User: The target is a Streptomyces DUF7683 domain-containing protein: MRFAISRFPKDEDFLESSIDVTSVGADAFSDLVGIPPTELIGDVPLTREHAERILQLTGITLDLEKYDYFLDPTAD

The starting binder is a nanobody: EVQLVESGGGLVKPGGSLRLSCAASGFTISSRAMAWFRQAPGKEREFVSAIFTSGFTLYADSVKGRFTISRDNAKNSLYLQMNSLRAEDTAVYYCAAGGSSFRPYRPPSVEVWGQGTLVTVSS

The two are predicted to dock like this:
Amino acid sequence: MRFAISRFPKDEDFLESSIDVTSVGADAFSDLVGIPPTELIGDVPLTREHAERILQLTGITLDLEKYDYFLDPTAD
Amino acid sequence: EVQLVESGGGLVKPGGSLRLSCAASGFTISSRAMAWFRQAPGKEREFVSAIFTSGFTLYADSVKGRFTISRDNAKNSLYLQMNSLRAEDTAVYYCAAGGSSFRPYRPPSVEVWGQGTLVTVSS
């Protein structure tokens, strides 16, 4: 199971970038979003409540004024 | 044929509760992000709540703590429990199903809309 953080400009429908964050691990993301690891199989929107922890875990700063972000689980 | 049919709207006093239902046909609701939107007279349709395929739930700030979205996969139905209703909650409420790139604050990412059910909160 791989994980990426994807971002979309708020005014556009295209995926702008996707950053592999698989090294963080499913357990940390499960704790962050409140979803069991076995159910982290669909996209999860990242909100302001997630921003501080996402920065700690991944080094990614969420710019929620400009972008929508998703945690995207993918198969290997 | 894909279809969403809302029910449960009505007249309620401030502080009251209602439970909206949305019956889906032509697809399995657990396979899509599902959402509620609302439109008050003279205003644009706005996001209320969503439940994603993972089960993650999202709420607009104006309804957090008062509304609860849920789904019952066995009945192929989406619900919105609305508590502590206020006059500003008066609107037509729409059930919605997203596509592969559903984003709550971009209504064009909705692929299927219901017909709406009216909720009126008045003394």
């Amino acid at each position: 199971m791989r994980f990426a953080i994807s971002r979309f400009p708020k005014d556009e429908d295209f995926l702008e970038s996707s950053i592999d964050v698989t090294s963080v691990g499913a357990d940390a993301f499960s704790d962050l979003v409140g979803i069991p690891p076995t159910e982290l199989i669909g996209d999860v929107p990242l909100t302001r409540e997630h921003a501080e922890r996402i920065l700690q875990l991944t080094g990614i700063t969420l710019d929620l004024e400009k972008y929508d972000y998703f945690l995207d689980p993918t198969a290997d | 044929e894909v279809q969403l049919v809302e029910s449960g709207g009505g007249l309620v006093k401030p502080g009251g509760s209602l439970r909206l239902s949305c019956a889906a046909s032509g697809f399995t609701i657990s396979s899509r992000a599902m959402a509620w939107f609302r439109q008050a007279p003279g205003k644009e349709r706005e996001f209320v709540s969503a439940i994603f395929t993972s089960g993650f739930t999202l709420y607009a700030d104006s309804v957090k703590g008062r509304f609860t979205i849920s789904r019952d996969n066995a009945k192929n139905s989406l619900y919105l429990q609305m508590n502590s209703l206020r006059a500003e909650d008066t609107a037509v409420y729409y059930c919605a199903a997203g596509g592969s790139s559903f984003r709550p604050y971009r209504p064009p990412s909705v692929e299927v809309w219901g017909q709406g059910t009216l909720v009126t909160v008045s003394s």

How does it sit?

Advisor: All structures and binding outcomes here are computed, not measured. Numbering runs sequentially along each chain, without an antibody scheme.

In the binder's CDR2 loop, Phe52 rests on target Pro45, and Phe56 on target Ile35, Val44, Pro45 and His50. In CDR3, Arg103 lies against target Phe8 and Phe70, hydrogen-bonds to the Pro9 and Glu12 backbone, and forms a salt bridge with Asp68. Binder Arg106 engages the target's acidic loop, Asp11 to Asp13.

User: Binder Ser54 skims the target around Gly42, and Phe56 covers the Ile35 patch. Is predicted binding preserved, improved, or reduced following Ser54→Gly and Phe56→Pro?

Advisor: Reduced. No reliable pose emerges. Losing the aromatic ring probably uncovers that hydrophobic patch, and either replacement could reshape CDR2.

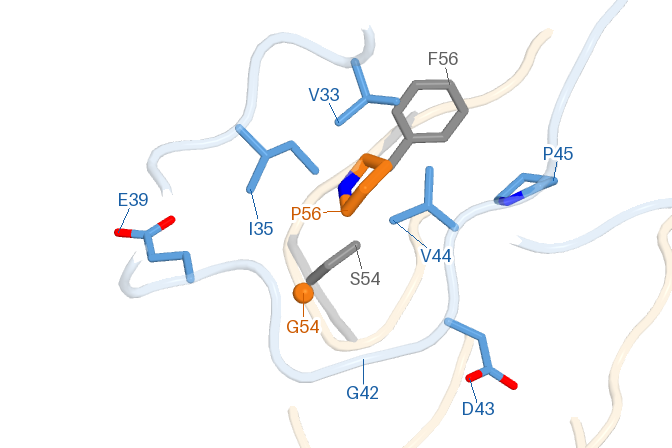
Phe56→Pro and Ser54→Gly overlaid on the baseline pose near target Ile35 and Val44, with old side chains gray, new ones orange and target residues blue. In every panel, a dashed line is a polar contact in that particular model; the text goes by what most predictions agree on, which may be fewer bonds.

User: Evaluate Phe56→Tyr, on that same patch, with Ser101→Arg, where serine has no steady contact: better predicted binder, worse, or equivalent?

Advisor: Better binder, and the new baseline. Tyr56 keeps the ring's contacts, adds target Val33, and hydrogen-bonds to Glu49 and His50. Arg101 lies on target Phe8 and Phe70 and pairs with Asp43 and Asp72. Both plausibly suit hydrophobic surfaces with polar rims, though their contributions aren't separated.

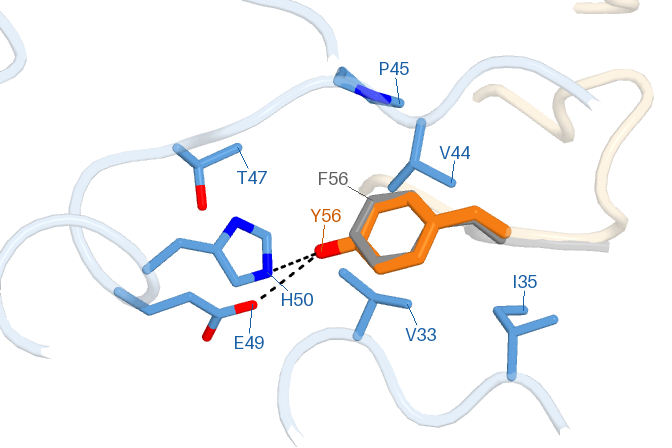
Phe56→Tyr beside target Val33, Glu49 and His50.

User: Ser54 now touches target Gly42 and bonds to the Asp43 backbone, while Arg106 pairs with target Asp13. Would Ser54→Tyr and Arg106→Asn help or hurt the modelled interaction?

Advisor: Hurt, badly. The binder's placement becomes uncertain. Tyrosine may crowd a tight spot, and asparagine lacks the charge to complement the acidic loop.

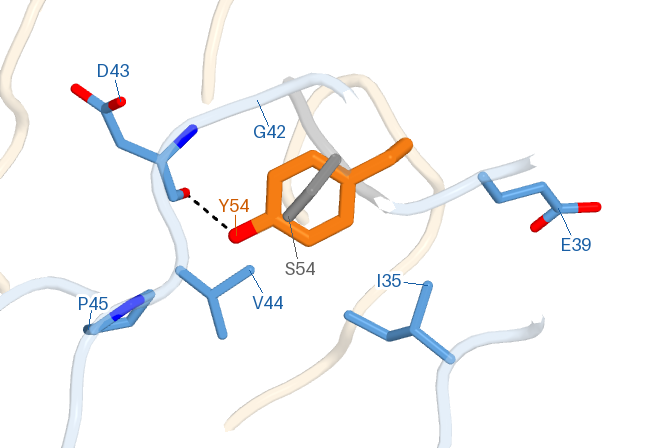
Ser54→Tyr near target Gly42 and Asp43.

User: Phe52 meets target Pro45, Tyr56 covers the Ile35 patch, and Leu58 grazes target Thr47. Characterise the predicted outcome of Phe52→Ile, Tyr56→His and Leu58→Gly.

Advisor: Greatly impaired binding, with no trustworthy pose. All three side chains shrink, probably stripping hydrophobic surface from CDR2.

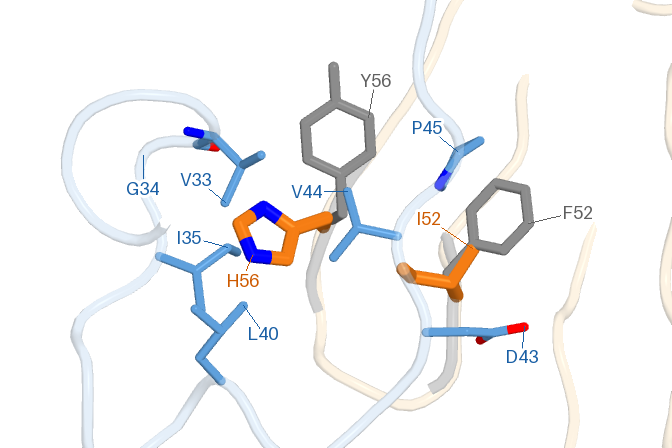
Tyr56→His and Phe52→Ile overlaid on the baseline pose near target Ile35 and Pro45.

User: Gly55 and Phe102 brush target Ile35 and Phe70 respectively, and Arg103 pairs with target Asp68. What's the predicted effect of Gly55→Phe, Phe102→Ile and Arg103→His?

Advisor: Strongly negative. The complex is poorly defined. Shorter, mostly neutral histidine is unlikely to reproduce arginine's bonds, though the other replacements may contribute.

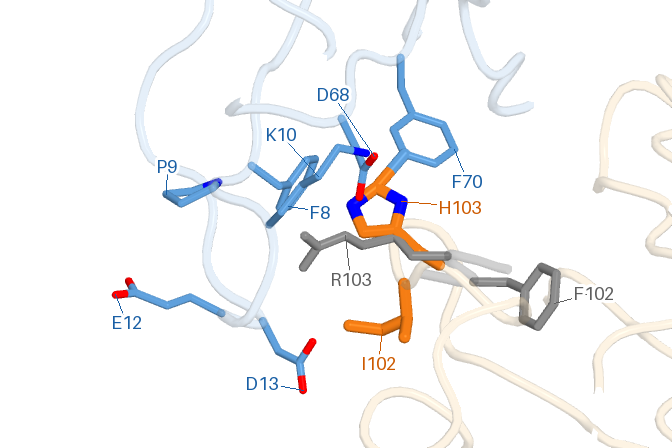
Arg103→His and Phe102→Ile near target Phe8, Asp68 and Phe70.

User: Consider Phe52→Pro, Tyr56→Val and Arg106→Phe, replacing both rings on target Pro45 and the partner of target Asp13. Does that raise, lower, or preserve predicted binding?

Advisor: Lowers it sharply, leaving no dependable pose. Aromatic packing and charge pairing probably suffer together.

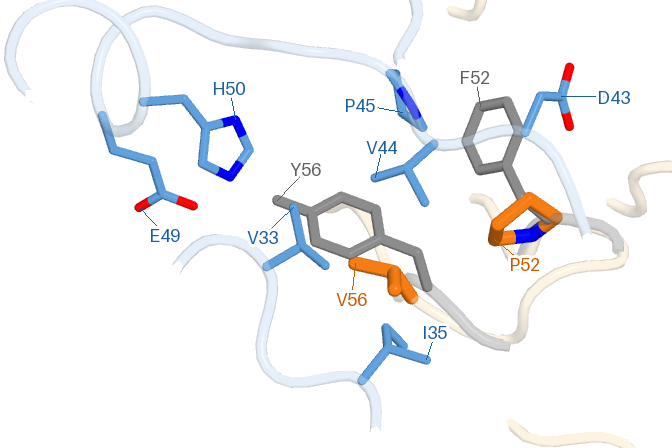
Tyr56→Val and Phe52→Pro overlaid on the baseline pose near target Val44 and Pro45.

User: Leu58 hardly reaches target Thr47, while Arg101 bridges target Asp43 and Asp72. Is computed binding preserved, improved, or reduced following Leu58→Glu and Arg101→Lys?

Advisor: Reduced. Lys101 keeps both salt bridges and Glu58 merely grazes target Pro45, so the contacts don't explain it. Extra negative charge may be unwelcome near this acidic target.

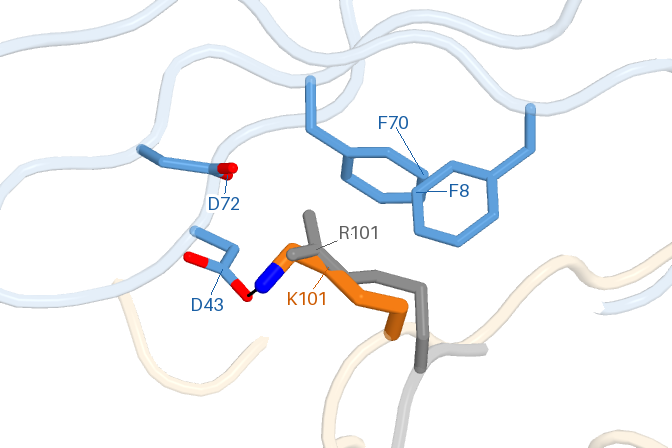
Arg101→Lys beside target Asp43, Phe70 and Asp72.

User: Neither Gly98 nor Pro107 steadily contacts the target. Evaluate Gly98→Phe and Pro107→Arg: better predicted binder, worse, or equivalent?

Advisor: A much worse binder, with no settled placement. The glycine and proline may support the shape of CDR3.

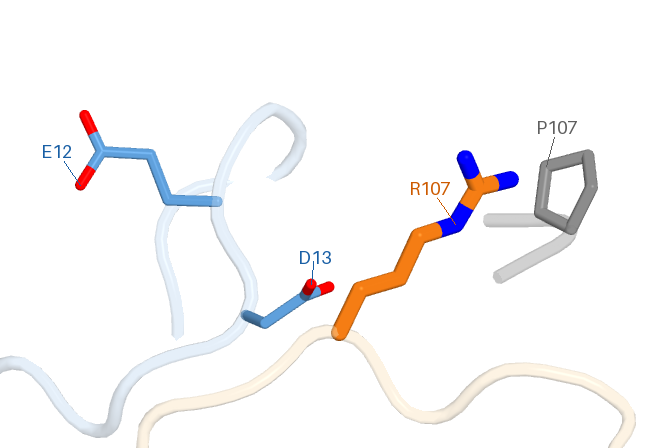
Pro107→Arg overlaid on the baseline pose near target Glu12 and Asp13.

User: Phe52 rests on target Pro45, and Pro108 has no lasting contact. Would Phe52→Trp and Pro108→Arg help or hurt the predicted interaction?

Advisor: Help, and both join the baseline. Trp52 stays on target Pro45, Arg108 pairs with target Asp13, and binder Ser100 gains a hydrogen bond to target Asp43. The broader ring, the added charge or both could be responsible.

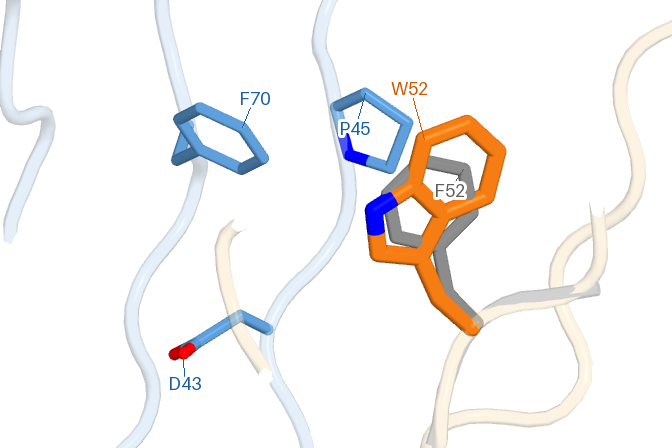
Phe52→Trp near target Asp43, Pro45 and Phe70.

User: Tyr56 covers the Ile35 patch, while Arg103 and Arg108 pair with target Asp68 and Asp13. Characterise the computed outcome of Tyr56→Pro, Arg103→Ser and Arg108→Val.

Advisor: Severely impaired binding. No convincing pose appears, probably because both loops lose major contacts at once.

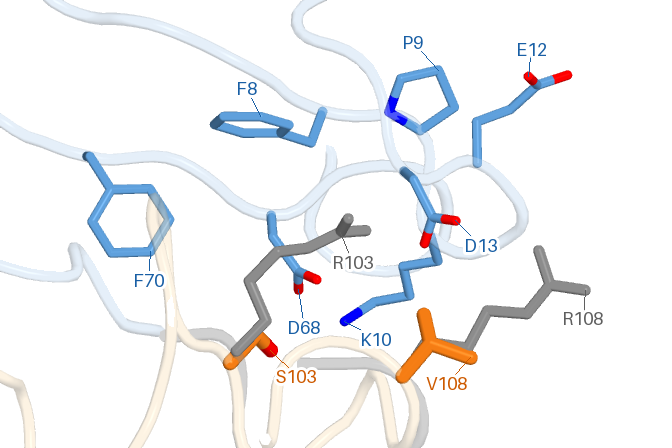
Arg103→Ser and Arg108→Val overlaid on the baseline pose near target Asp13 and Asp68.

User: Arg101 spans target Phe8, Phe70, Asp43 and Asp72, and Phe102 brushes target Phe70. What's the predicted effect of Arg101→Asn and Phe102→His?

Advisor: Negative. Asn101 retains only target Phe8. His102 hydrogen-bonds to target Asp43, but Ser100 loses that bond and Arg106 loses packing on the acidic loop. Gains by binder Trp52 and Tyr105 apparently don't compensate.

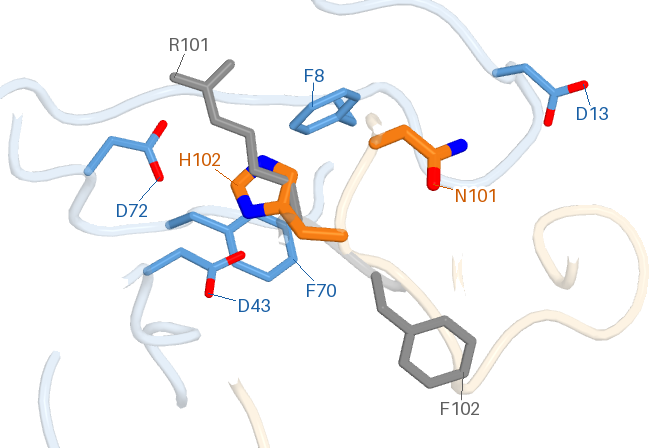
Arg101→Asn and Phe102→His near target Phe8 and Asp43, with the baseline binder overlaid on the new pose.

User: Thr53 skims target Gly42 and Asp43, while Arg101 and Arg108 pair with target aspartates. Consider Thr53→Leu, Arg101→Pro and Arg108→Ser. Does that raise, lower, or preserve predicted binding?

Advisor: Raises it substantially, and all three enter the baseline. Pro101 sits on target Phe8 and Phe70, Ser108 hydrogen-bonds to target Asp13, and Leu53 grazes target Ile41 and Gly42. Binder Ser54 shifts onto target Ile35. Salt bridges and the hydrogen bonds to target Asp43 disappear, so contacts alone don't explain the gain. Proline may stiffen CDR3 while presenting a nonpolar ring to the aromatic pair, but this trial doesn't isolate it.

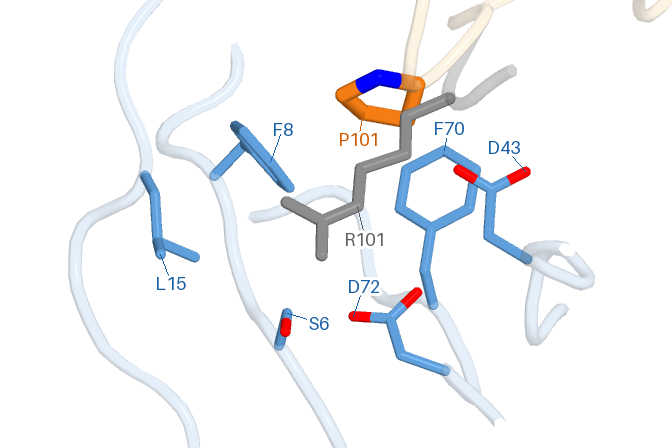
Arg101→Pro beside target Phe8 and Phe70.

User: Leu58 grazes target Thr47, and Arg106 bonds to the target's Asp11 backbone and Asp13 side chain. Is predicted binding preserved, improved, or reduced following Leu58→Val and Arg106→Lys?

Advisor: Reduced. Lys106 keeps the salt bridge but loses the backbone bond, suggesting that arginine's branched head offers more than charge. Val58, barely reaching target Pro45, may also matter. A new pairing of binder Lys64 with target Glu49 doesn't make up the difference.

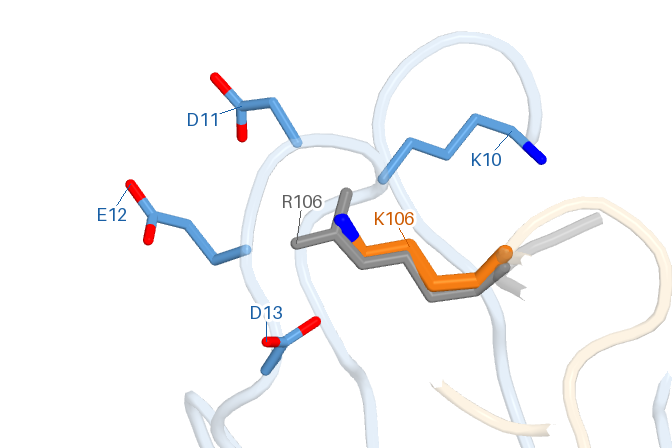
Arg106→Lys beside target Asp11, Glu12 and Asp13.

User: Ser54 touches target Ile35, Ser100 skims target Asp43, and Arg103 pairs with target Asp68. Evaluate Ser54→Glu, Ser100→Phe and Arg103→Phe: better predicted binder, worse, or equivalent?

Advisor: A far worse binder, without a reliable pose. Phenylalanine cannot supply arginine's polar bonds, and glutamate may be repelled by nearby target acids.

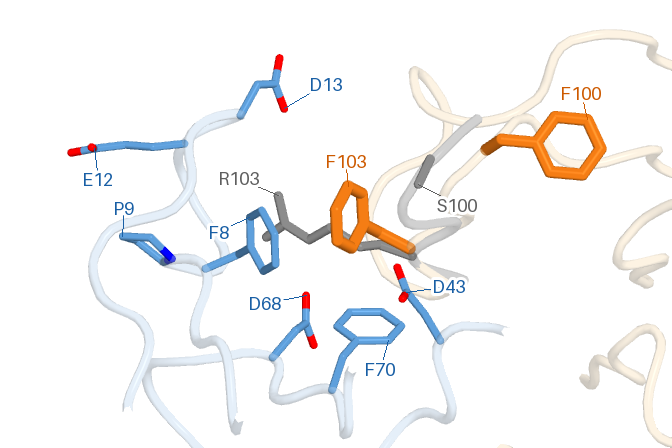
Arg103→Phe and Ser100→Phe near target Asp43, Asp68 and Phe70.

User: Tyr56 bonds to target His50, Pro101 rests on the aromatic pair, and Arg106 holds the acidic loop. Would Tyr56→Phe, Pro101→Arg and Arg106→Tyr help or hurt the modelled interaction?

Advisor: Hurt, considerably. Phe56 loses that bond and contact with target Val33. Tyr106 lies along the loop and bonds to the target's Asp13 backbone, but forms no salt bridge. Arg101 regains its bridges, which apparently cannot offset the other changes.

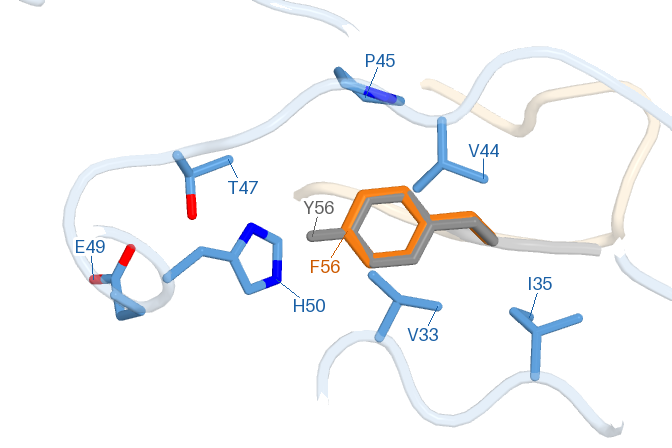
Tyr56→Phe beside target Val33, Ile35 and His50.

User: Pro101 covers target Phe8 and Phe70, Phe102 brushes the latter, and Arg106 pairs with target Asp13. Characterise the predicted outcome of Pro101→Arg, Phe102→His and Arg106→Leu.

Advisor: Heavily impaired binding. Arg101 pairs with target Asp43, while His102 takes over the aromatic pair and bonds to target Asp72. Leu106 makes no steady contact, and Tyr56 loses its bond to target His50. Releasing the acidic loop is a likely contributor.

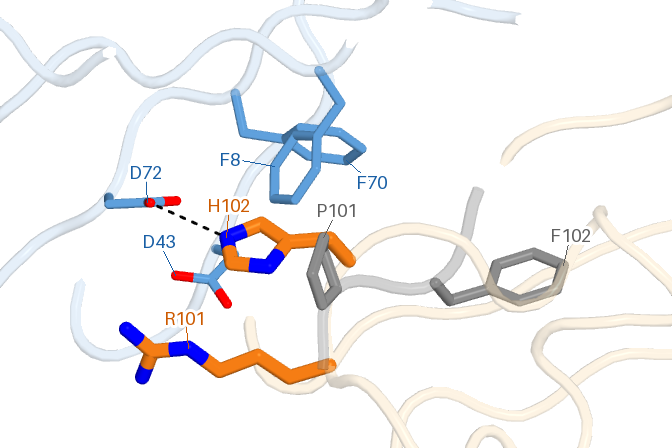
Pro101→Arg and Phe102→His near target Phe8, Asp43, Phe70 and Asp72.

User: Tyr56 covers the Ile35 patch, and Leu58 grazes target Thr47. What's the computed effect of Tyr56→Arg and Leu58→Arg?

Advisor: Strongly negative, with no clear pose. Although the target is acidic, this patch is largely hydrophobic and probably suits a ring better than a charge.

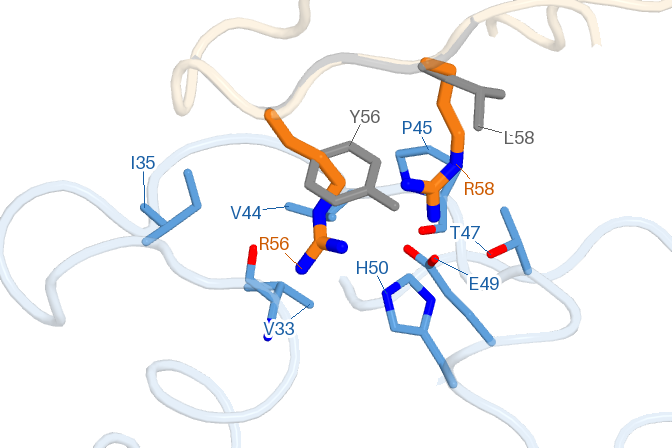
Tyr56→Arg and Leu58→Arg overlaid on the baseline pose near target Ile35, Thr47 and His50.

User: Which design ranks highest overall?

Advisor: The one carrying Phe52→Trp, Thr53→Leu, Phe56→Tyr, Ser101→Pro and Pro108→Ser relative to the start. It is predicted to bind far better, with a confidently modelled interface: EVQLVESGGGLVKPGGSLRLSCAASGFTISSRAMAWFRQAPGKEREFVSAIWLSGYTLYADSVKGRFTISRDNAKNSLYLQMNSLRAEDTAVYYCAAGGSPFRPYRPSSVEVWGQGTLVTVSS

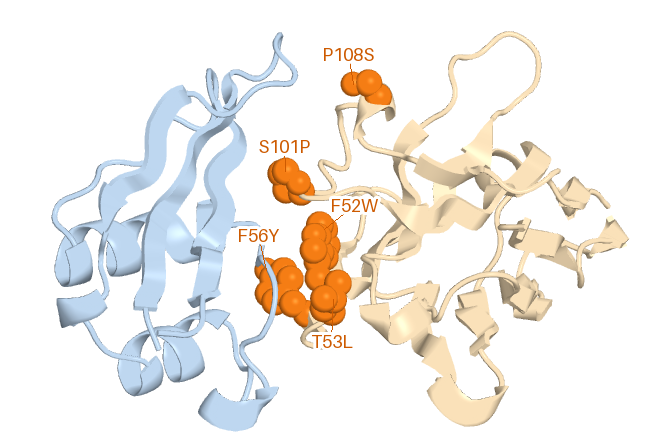
The whole final complex, with the target pale blue, the binder pale orange and side chains differing from the start as orange spheres.

User: What does this target want from a binder?

Advisor: In CDR2, the predictions favor aromatic side chains: Trp52 on target Pro45, and Tyr56 across the hydrophobic patch, hydrogen-bonding to target His50. In CDR3, they favor compact Pro101 against target Phe8 and Phe70, with Arg103 and Arg106 combining backbone hydrogen bonds and salt bridges to target Asp68 and Asp13. A small polar Ser108 suffices beside that acidic loop.

They disfavor variants that remove either arginine, put proline or small side chains at 52 or 56, add bulk at 54, or replace Gly98 and Pro107. Because every trial combines replacements, these preferences remain inferences.